Engineer: The target is the tRNA lysidine(34) synthetase TilS from an unclassified Chromobacterium, possibly just one domain of it.

Target sequence: PAAVPLAALDPTAECLVEEWGGVLSWEWRPRGLPAALLAQGLLLCPRQGGERLASAVGRKPVKNFLQEAGIAPPLRERWPLLCDAGGRLLALPGVAVDADLAAGPGWWPCWRPLPASSG

Starting minibinder: SRLEELKERMRELMEELEPYLDKYPDVKASVEIMKKMYAGDMTEAQAKLMVLSLKNMLEEVEEEEAQ

In silico complex, binder last:
């Protein structure tokens, strides 16, 4: 699907993202995205290949994060990227937040893909 | 107005955090950005987000100090 801007952000509420077939939500965690990044505007973006995210031990391909998290193979190619308004990758919802951006307490994105049972 | 109420709450929370900022550099960095946002134009949604974030930071700092 195409990149989708996220509407007015309320981290206490679930956000249905119909274009991506899933629900975005947020948790406050000891290592999460600082609120100012959420406030600047966010996008869900498709993978194009070659994306990398910071980990505790260096930058790793998004593919590695998804595999290590046990994301089922059919879901990996369609997993959303959480980006800022300029297209900078911030997080893989439900999987990881960029370790360089999550230096302290903040918001951690959660992703719940909707079941494929609907036609 | 609701925005003015949220901004007043934001100001109060930033004041409550001020004595701790030198000890908690990650919190200090966040509060410095929020002060700049406070001085500018904020939407109600942004103000609500800042208040929620400040409440969580204050709670964590106070818990850490109580140990």
């Amino acid at each position: 699907p195409a990149a989708v801007p996220l509407a007015a952000l309320d981290p206490t509420a679930e956000c249905l993202v119909e274009e991506w077939g899933g629900v975005l939500s947020w948790e406050w965690r000891p290592r999460g995205l600082p609120a100012a990044l959420l406030a600047q505007g966010l996008l869900l973006c498709p993978r194009q290949g070659g994306e990398r995210l910071a980990s505790a031990v260096g930058r790793k391909p998004v593919k590695n994060f998804l595999q290590e998290a046990g994301i089922a193979p059919p879901l990996r190619e369609r997993w959303p990227l959480l980006c800022d308004a300029g297209g900078r990758l911030l997080a893989l919802p439900g999987v990881a937040v960029d370790a360089d951006l999550a230096a302290g307490p903040g918001w951690w994105p959660c992703w719940r893909p909707l079941p494929a049972s609907s036609g | 107005s609701r925005l003015e109420e949220l901004k007043e709450r934001m100001r109060e929370l930033m004041e409550e955090l001020e004595p701790y900022l030198d000890k908690y550099p990650d919190v200090k960095a966040s509060v410095e950005i929020m002060k700049k946002m406070y001085a500018g134009d904020m939407t109600e949604a942004q103000a609500k987000l800042m208040v929620l974030s400040l409440k969580n930071m204050l709670e964590e700092v106070e818990e850490e100090e109580a140990q």

Analyst: All structures and binding effects here are computational predictions, with no experimental measurements behind them.

Engineer: The first variant is L49Y+M50V+L52I+N56L, all in the binder's third helix. L49 sits against target P11, A35, L38, A39 and W107. M50 touches target A35, L52 meets P11, T12 and W107, and N56 rests on W28.

Analyst: It scores far below the starting design, and the complex cannot be placed reliably. Tyrosine may be too bulky for the leucine's enclosed site, but any of the mutations could contribute.

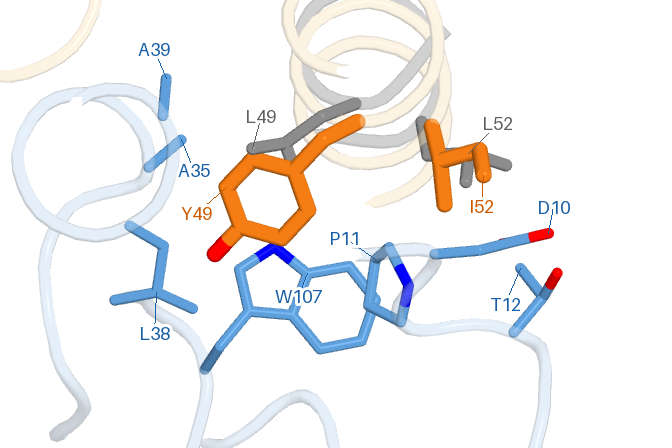
L49Y and L52I near target P11, T12 and W107, with old side chains gray, new ones orange and target residues blue. In every panel, a dashed line is a polar contact in that particular model; the text follows the consensus of the predictions, so the two can differ.

Engineer: What about L49W+N56M, replacing that enclosed leucine and the asparagine on target W28?

Analyst: Predicted binding is much weaker, again without a dependable structure. Methionine is flexible, so I suspect the large, rigid tryptophan more, though neither is tested alone.

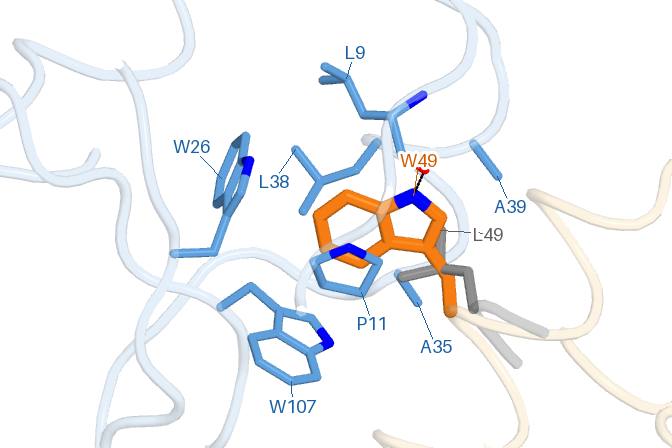
L49W amid target P11, A35, L38, A39 and W107.

Engineer: S30D changes a serine in the binder's second helix that only grazes target P34.

Analyst: That is predicted to be beneficial and becomes the running best. The aspartate brushes target P34 and P105, binder V27 now meets P105, and binder K48 loses its salt bridge to target D10. The helix may settle differently, but such light contacts do not clearly explain the gain.

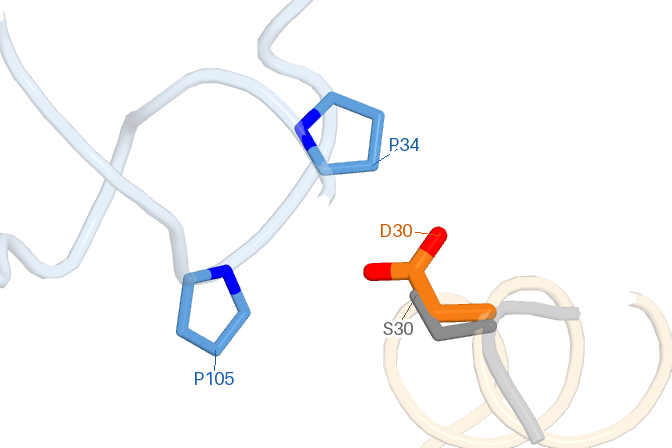
S30D beside target P34 and P105.

Engineer: On that background, try L49W+S53V. L49 lies among target P11, L38, A39 and W107, while S53 touches target W28 and hydrogen-bonds to W107.

Analyst: It comes out far behind in the prediction, with no trustworthy binding arrangement. Valine cannot make the serine's hydrogen bond, and tryptophan may again crowd position 49.

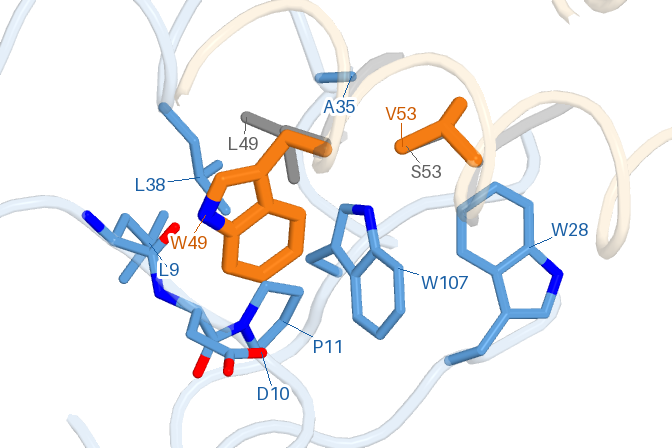
L49W and S53V laid onto the earlier design's pose, near target P11, W28 and W107.

Engineer: Next is Q46M+L52K+S53P+E60A. Binder Q46 hydrogen-bonds to the backbone of target A39, and S53 to target W107. L52 touches target P11 and T12, while E60 hydrogen-bonds to target W28 and rests on P105.

Analyst: This is far inferior by the score, and its placement is uncertain. The side chains making those hydrogen bonds are gone, a charge replaces a hydrophobic contact, and proline tends to break a helix. Their effects cannot be separated.

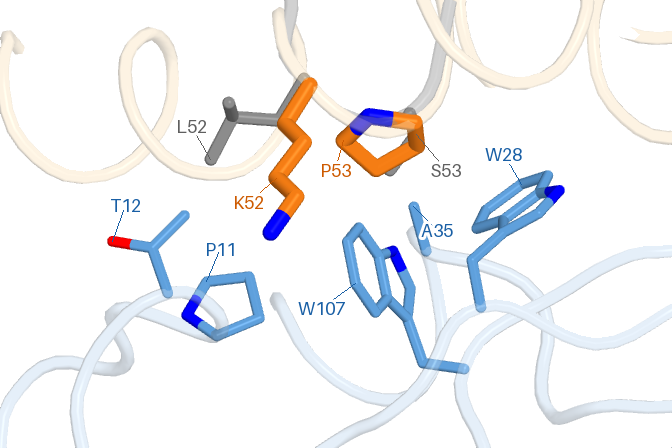
S53P and L52K superimposed on the earlier pose, with target P11, T12, W28 and W107.

Engineer: How does M37L+L49H fare? M37, in the binder's second helix, touches target A36, and L49 fills its largely nonpolar site.

Analyst: It is predicted to be strongly deleterious, leaving no convincing complex. Histidine's polar ring may be poorly satisfied where leucine fits, although M37L could share the blame.

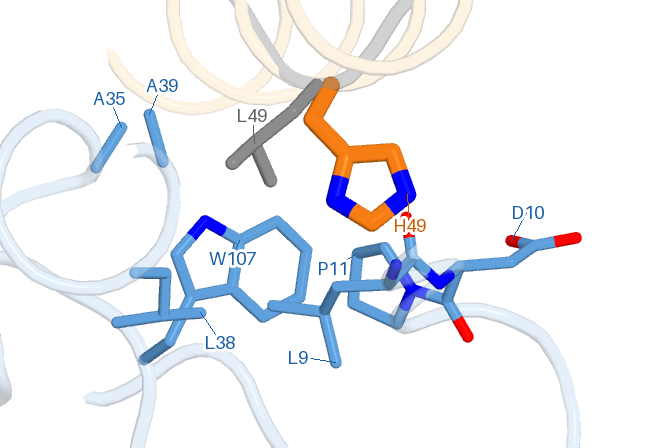
L49H overlaid on the earlier pose, among target P11, L38, A39 and W107.

Engineer: L49K+L52W replaces both binder leucines that lean on target P11.

Analyst: The variant scores far below the running best, and its orientation is unresolved. Burying lysine's charge would be costly, and tryptophan may not fit beside target T12. Every variant replacing L49 has now done badly, though always with other mutations present.

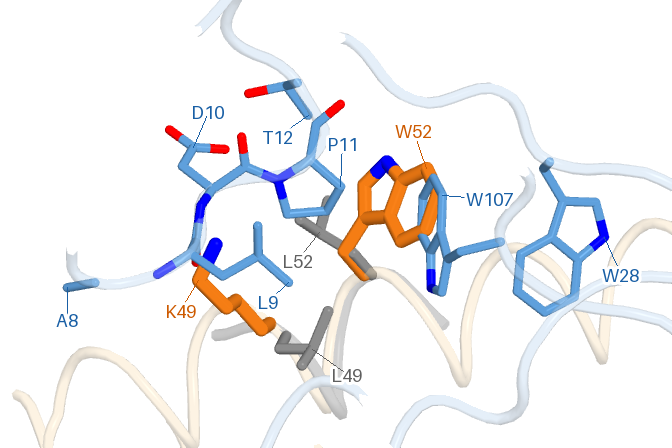
L49K and L52W placed on the earlier pose, near target P11, T12 and W107.

Engineer: What does N56A do alone? The binder's asparagine lies against target W28.

Analyst: Predicted binding is weaker. Alanine still touches W28, and the salt bridge from binder K48 to target D10 returns. A methyl group probably covers less of the tryptophan ring.

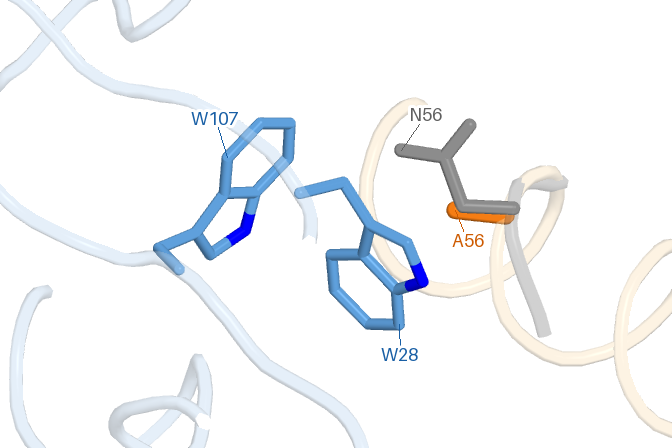
N56A next to target W28 and W107.

Engineer: And N56E, putting a longer, charged side chain at that W28 contact?

Analyst: It also comes out behind in the prediction. Glutamate reaches both target W28 and W107, and the K48 salt bridge reappears. Reach alone seems insufficient, perhaps because a carboxylate gives up favorable hydration beside these rings.

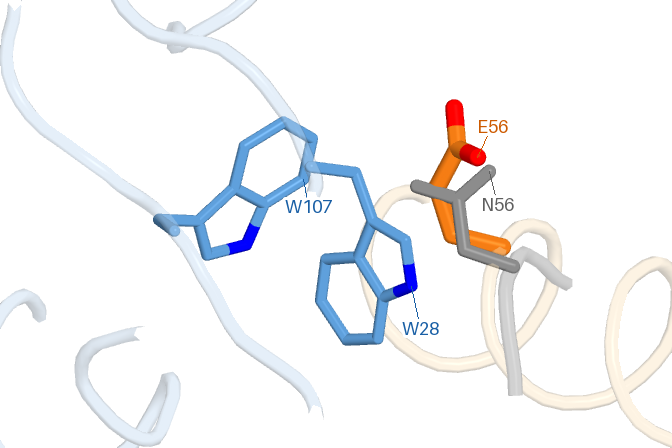
N56E with target W28 and W107.

Engineer: E60R reverses the charge of the binder residue that hydrogen-bonds to target W28 and touches P105.

Analyst: By the score, it is inferior. Arginine keeps the P105 contact but not the hydrogen bond. Binder V27 leaves target P105 and binder M37 leaves target A36, so the second helix may be disturbed. The K48 salt bridge returns again without rescuing the score.

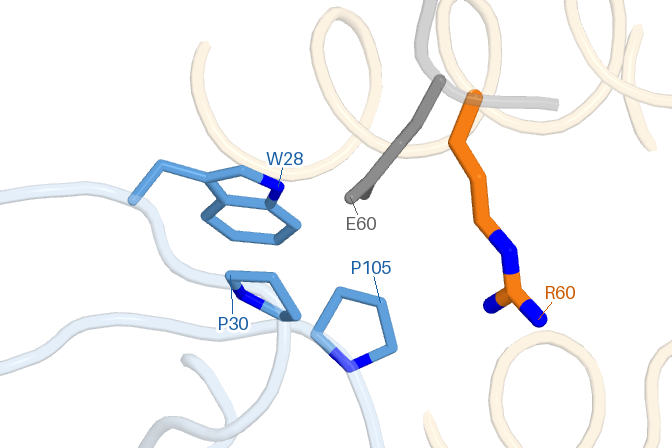
E60R near target W28, P30 and P105.

Engineer: Consider M42I+M50S. M42 is in a binder loop with no persistent target contact, and M50 lies on target A35.

Analyst: Predicted binding is far weaker, with no reliable docking. Serine would remove hydrophobic cover from A35, while M42I might alter the binder's own packing. Either could matter.

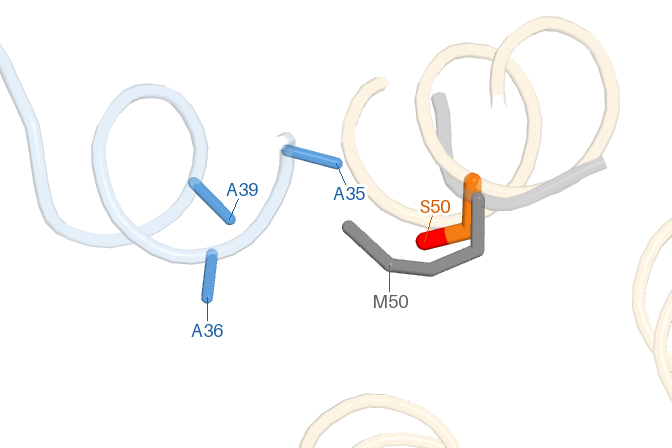
M50S facing target A35, A36 and A39.

Engineer: V27A+I33L changes the binder's second helix, where V27 touches target P105 and I33 touches A36.

Analyst: The pair is predicted to be deleterious. Leucine retains the A36 contact, but alanine no longer holds steadily against the target. Losing the P105 contact is a plausible cause, though the altered shape at 33 may count too.

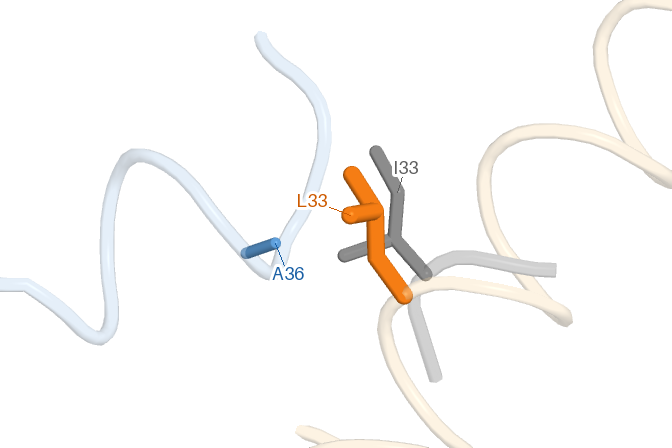
I33L against target A36.

Engineer: What about M14I+L52E? M14, in the binder's first helix, has no lasting contact with the target, and L52 meets target P11 and T12.

Analyst: It falls far behind in the prediction, and no binding mode is convincing. Glutamate probably suits the proline's nonpolar surface poorly, but an effect of M14I on the fold cannot be excluded.

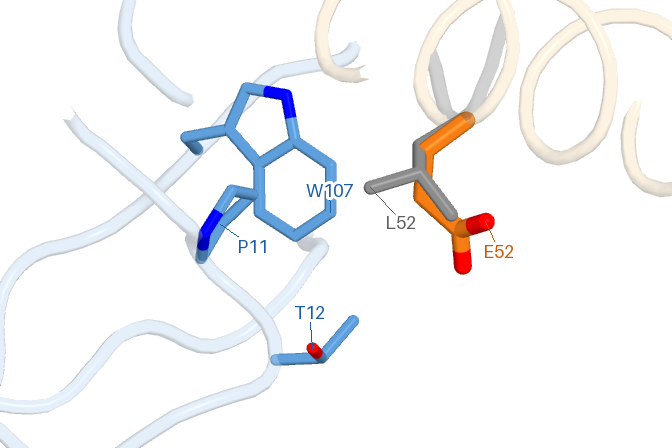
L52E mapped onto the earlier pose, beside target P11, T12 and W107.

Engineer: Now D30L+M37N+S53N+N56Y. D30 skims target P34 and P105, and M37 touches A36. S53 and N56 both meet target W28, with the serine also hydrogen-bonding to W107.

Analyst: This scores far below the running best and gives no credible complex. It discards the helpful aspartate and enlarges both residues facing W28. Crowding there is possible, but the cause is not isolated.

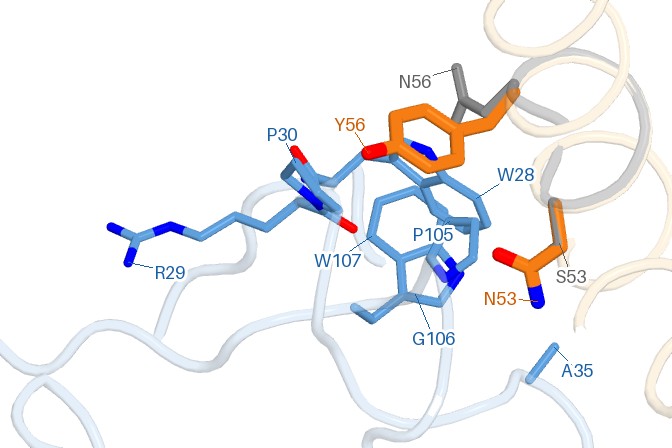
S53N and N56Y set on the earlier pose, near target W28, P105 and W107.

Engineer: L52V+E60L shortens the leucine on target P11 and T12, and replaces the glutamate that hydrogen-bonds to target W28 and touches P105.

Analyst: Predicted binding is stronger, so both mutations join S30D in the running best. V52 meets target T12 and W107, and L60 rests on P105. Binder D30 now packs against target A35, while binder M37 leaves A36. The hydrogen bond to W28 is apparently dispensable, and a nonpolar partner may suit P105 better than either charge, though valine could also account for the gain.

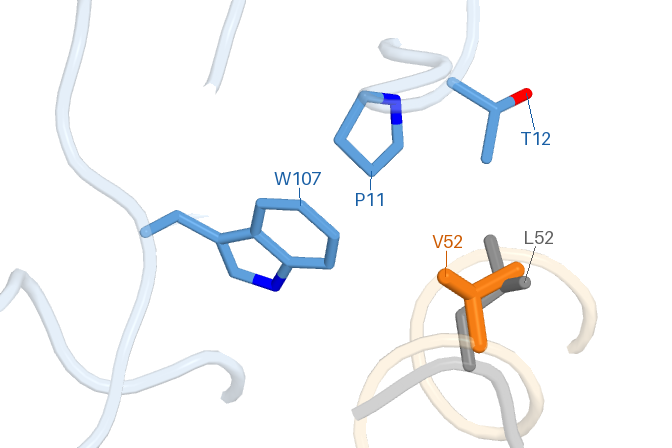
L52V with target P11, T12 and W107.

Engineer: From there, try D26F+S53F. D26, in the binder's second helix, touches target A103 and G104, and S53 still sits by target W28, hydrogen-bonded to W107.

Analyst: The prediction is strongly deleterious, with the binder's position in doubt. Phenylalanine at 53 cannot keep the hydrogen bond and probably lacks room. That fits the other S53 replacements, although none is tested alone.

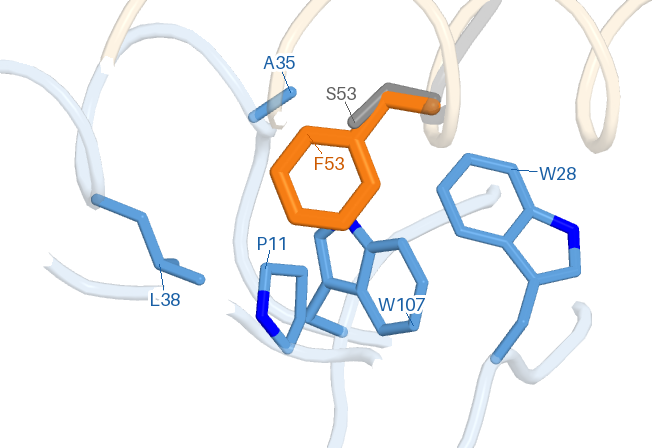
S53F laid over the earlier pose, among target P11, W28 and W107.

Engineer: And D26A+D41N+N56L+L60W? D26 touches target A103 and G104, and the binder's loop residue D41 has no regular target contact. N56 lies on target W28, and L60 on P105.

Analyst: It is superior by the score and becomes the running best. A26 keeps only target A103, N41 still makes no stable contact, L56 spans target W28 and W107, and W60 lies on P105. Binder M34 gains target A35, M37 gains Q40, M50 shifts from A35 to A39, and V52 loses W107.

Leucine plausibly offers the tryptophans more surface than alanine does, without glutamate's charge, and aromatic rings often pack well on proline. No single mutation can take the credit, however. N56L also appears in the poorly scoring first variant, so its companions matter.

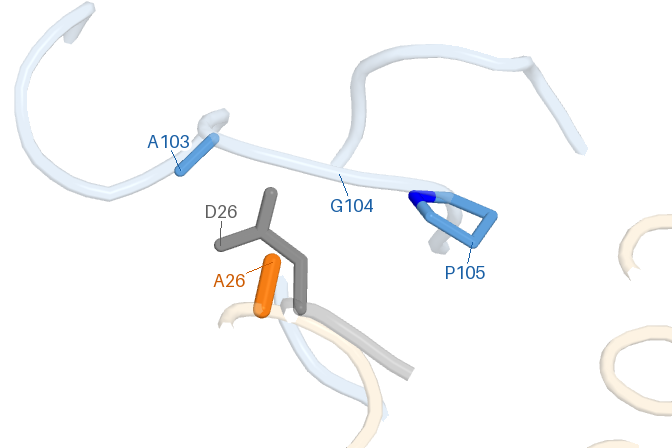
D26A beside target A103, G104 and P105.

Engineer: Which design is best overall?

Analyst: That last variant, carrying D26A+S30D+D41N+L52V+N56L+E60W. It scores far above the start, and its interface is predicted with confidence.

Final sequence: SRLEELKERMRELMEELEPYLDKYPAVKADVEIMKKMYAGNMTEAQAKLMVVSLKLMLEWVEEEEAQ

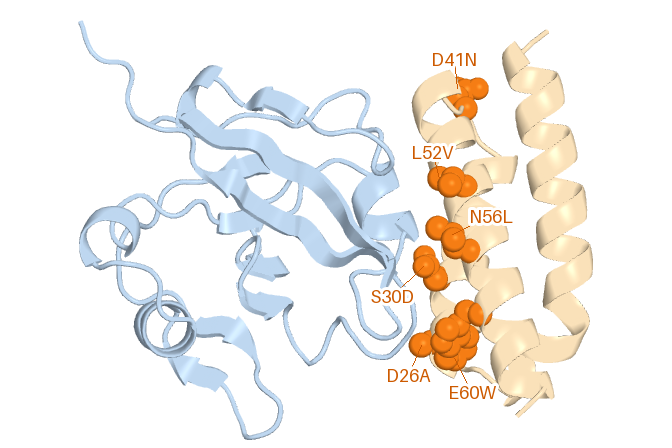
The whole final complex, with the target pale blue, the binder pale orange and side chains that differ from the start as orange spheres.

Engineer: So what does this target want from a binder?

Analyst: The predictions favor a largely nonpolar face on the binder's second and third helices, with a few well-placed polar groups. The third helix keeps leucine at 49 against target P11, L38 and A39, a small serine at 53 hydrogen-bonded to target W107, and glutamine at 46 bonded to the A39 backbone. Around them, binder M50 covers target A39, V52 meets T12, L56 and M57 cover W28, and W60 rests on P105.

On the second helix, they favor hydrophobic side chains at 27, 33, 34 and 37, facing target P105 and the helix from A35 to Q40. Aspartate at 30 is the only mutation shown to help by itself. In the final model it hydrogen-bonds to the backbone of target A35 and A36, at the start of a helix, where a negative charge is generally welcome.

The predictions disfavor alanine or glutamate at binder position 56 and arginine at 60, and give no reason to pursue the salt bridge to target D10. On evidence from combined mutations only, they also argue against rings or charges at 49, charged or very bulky residues at 52, shrinking V27 or M50, and replacing S53.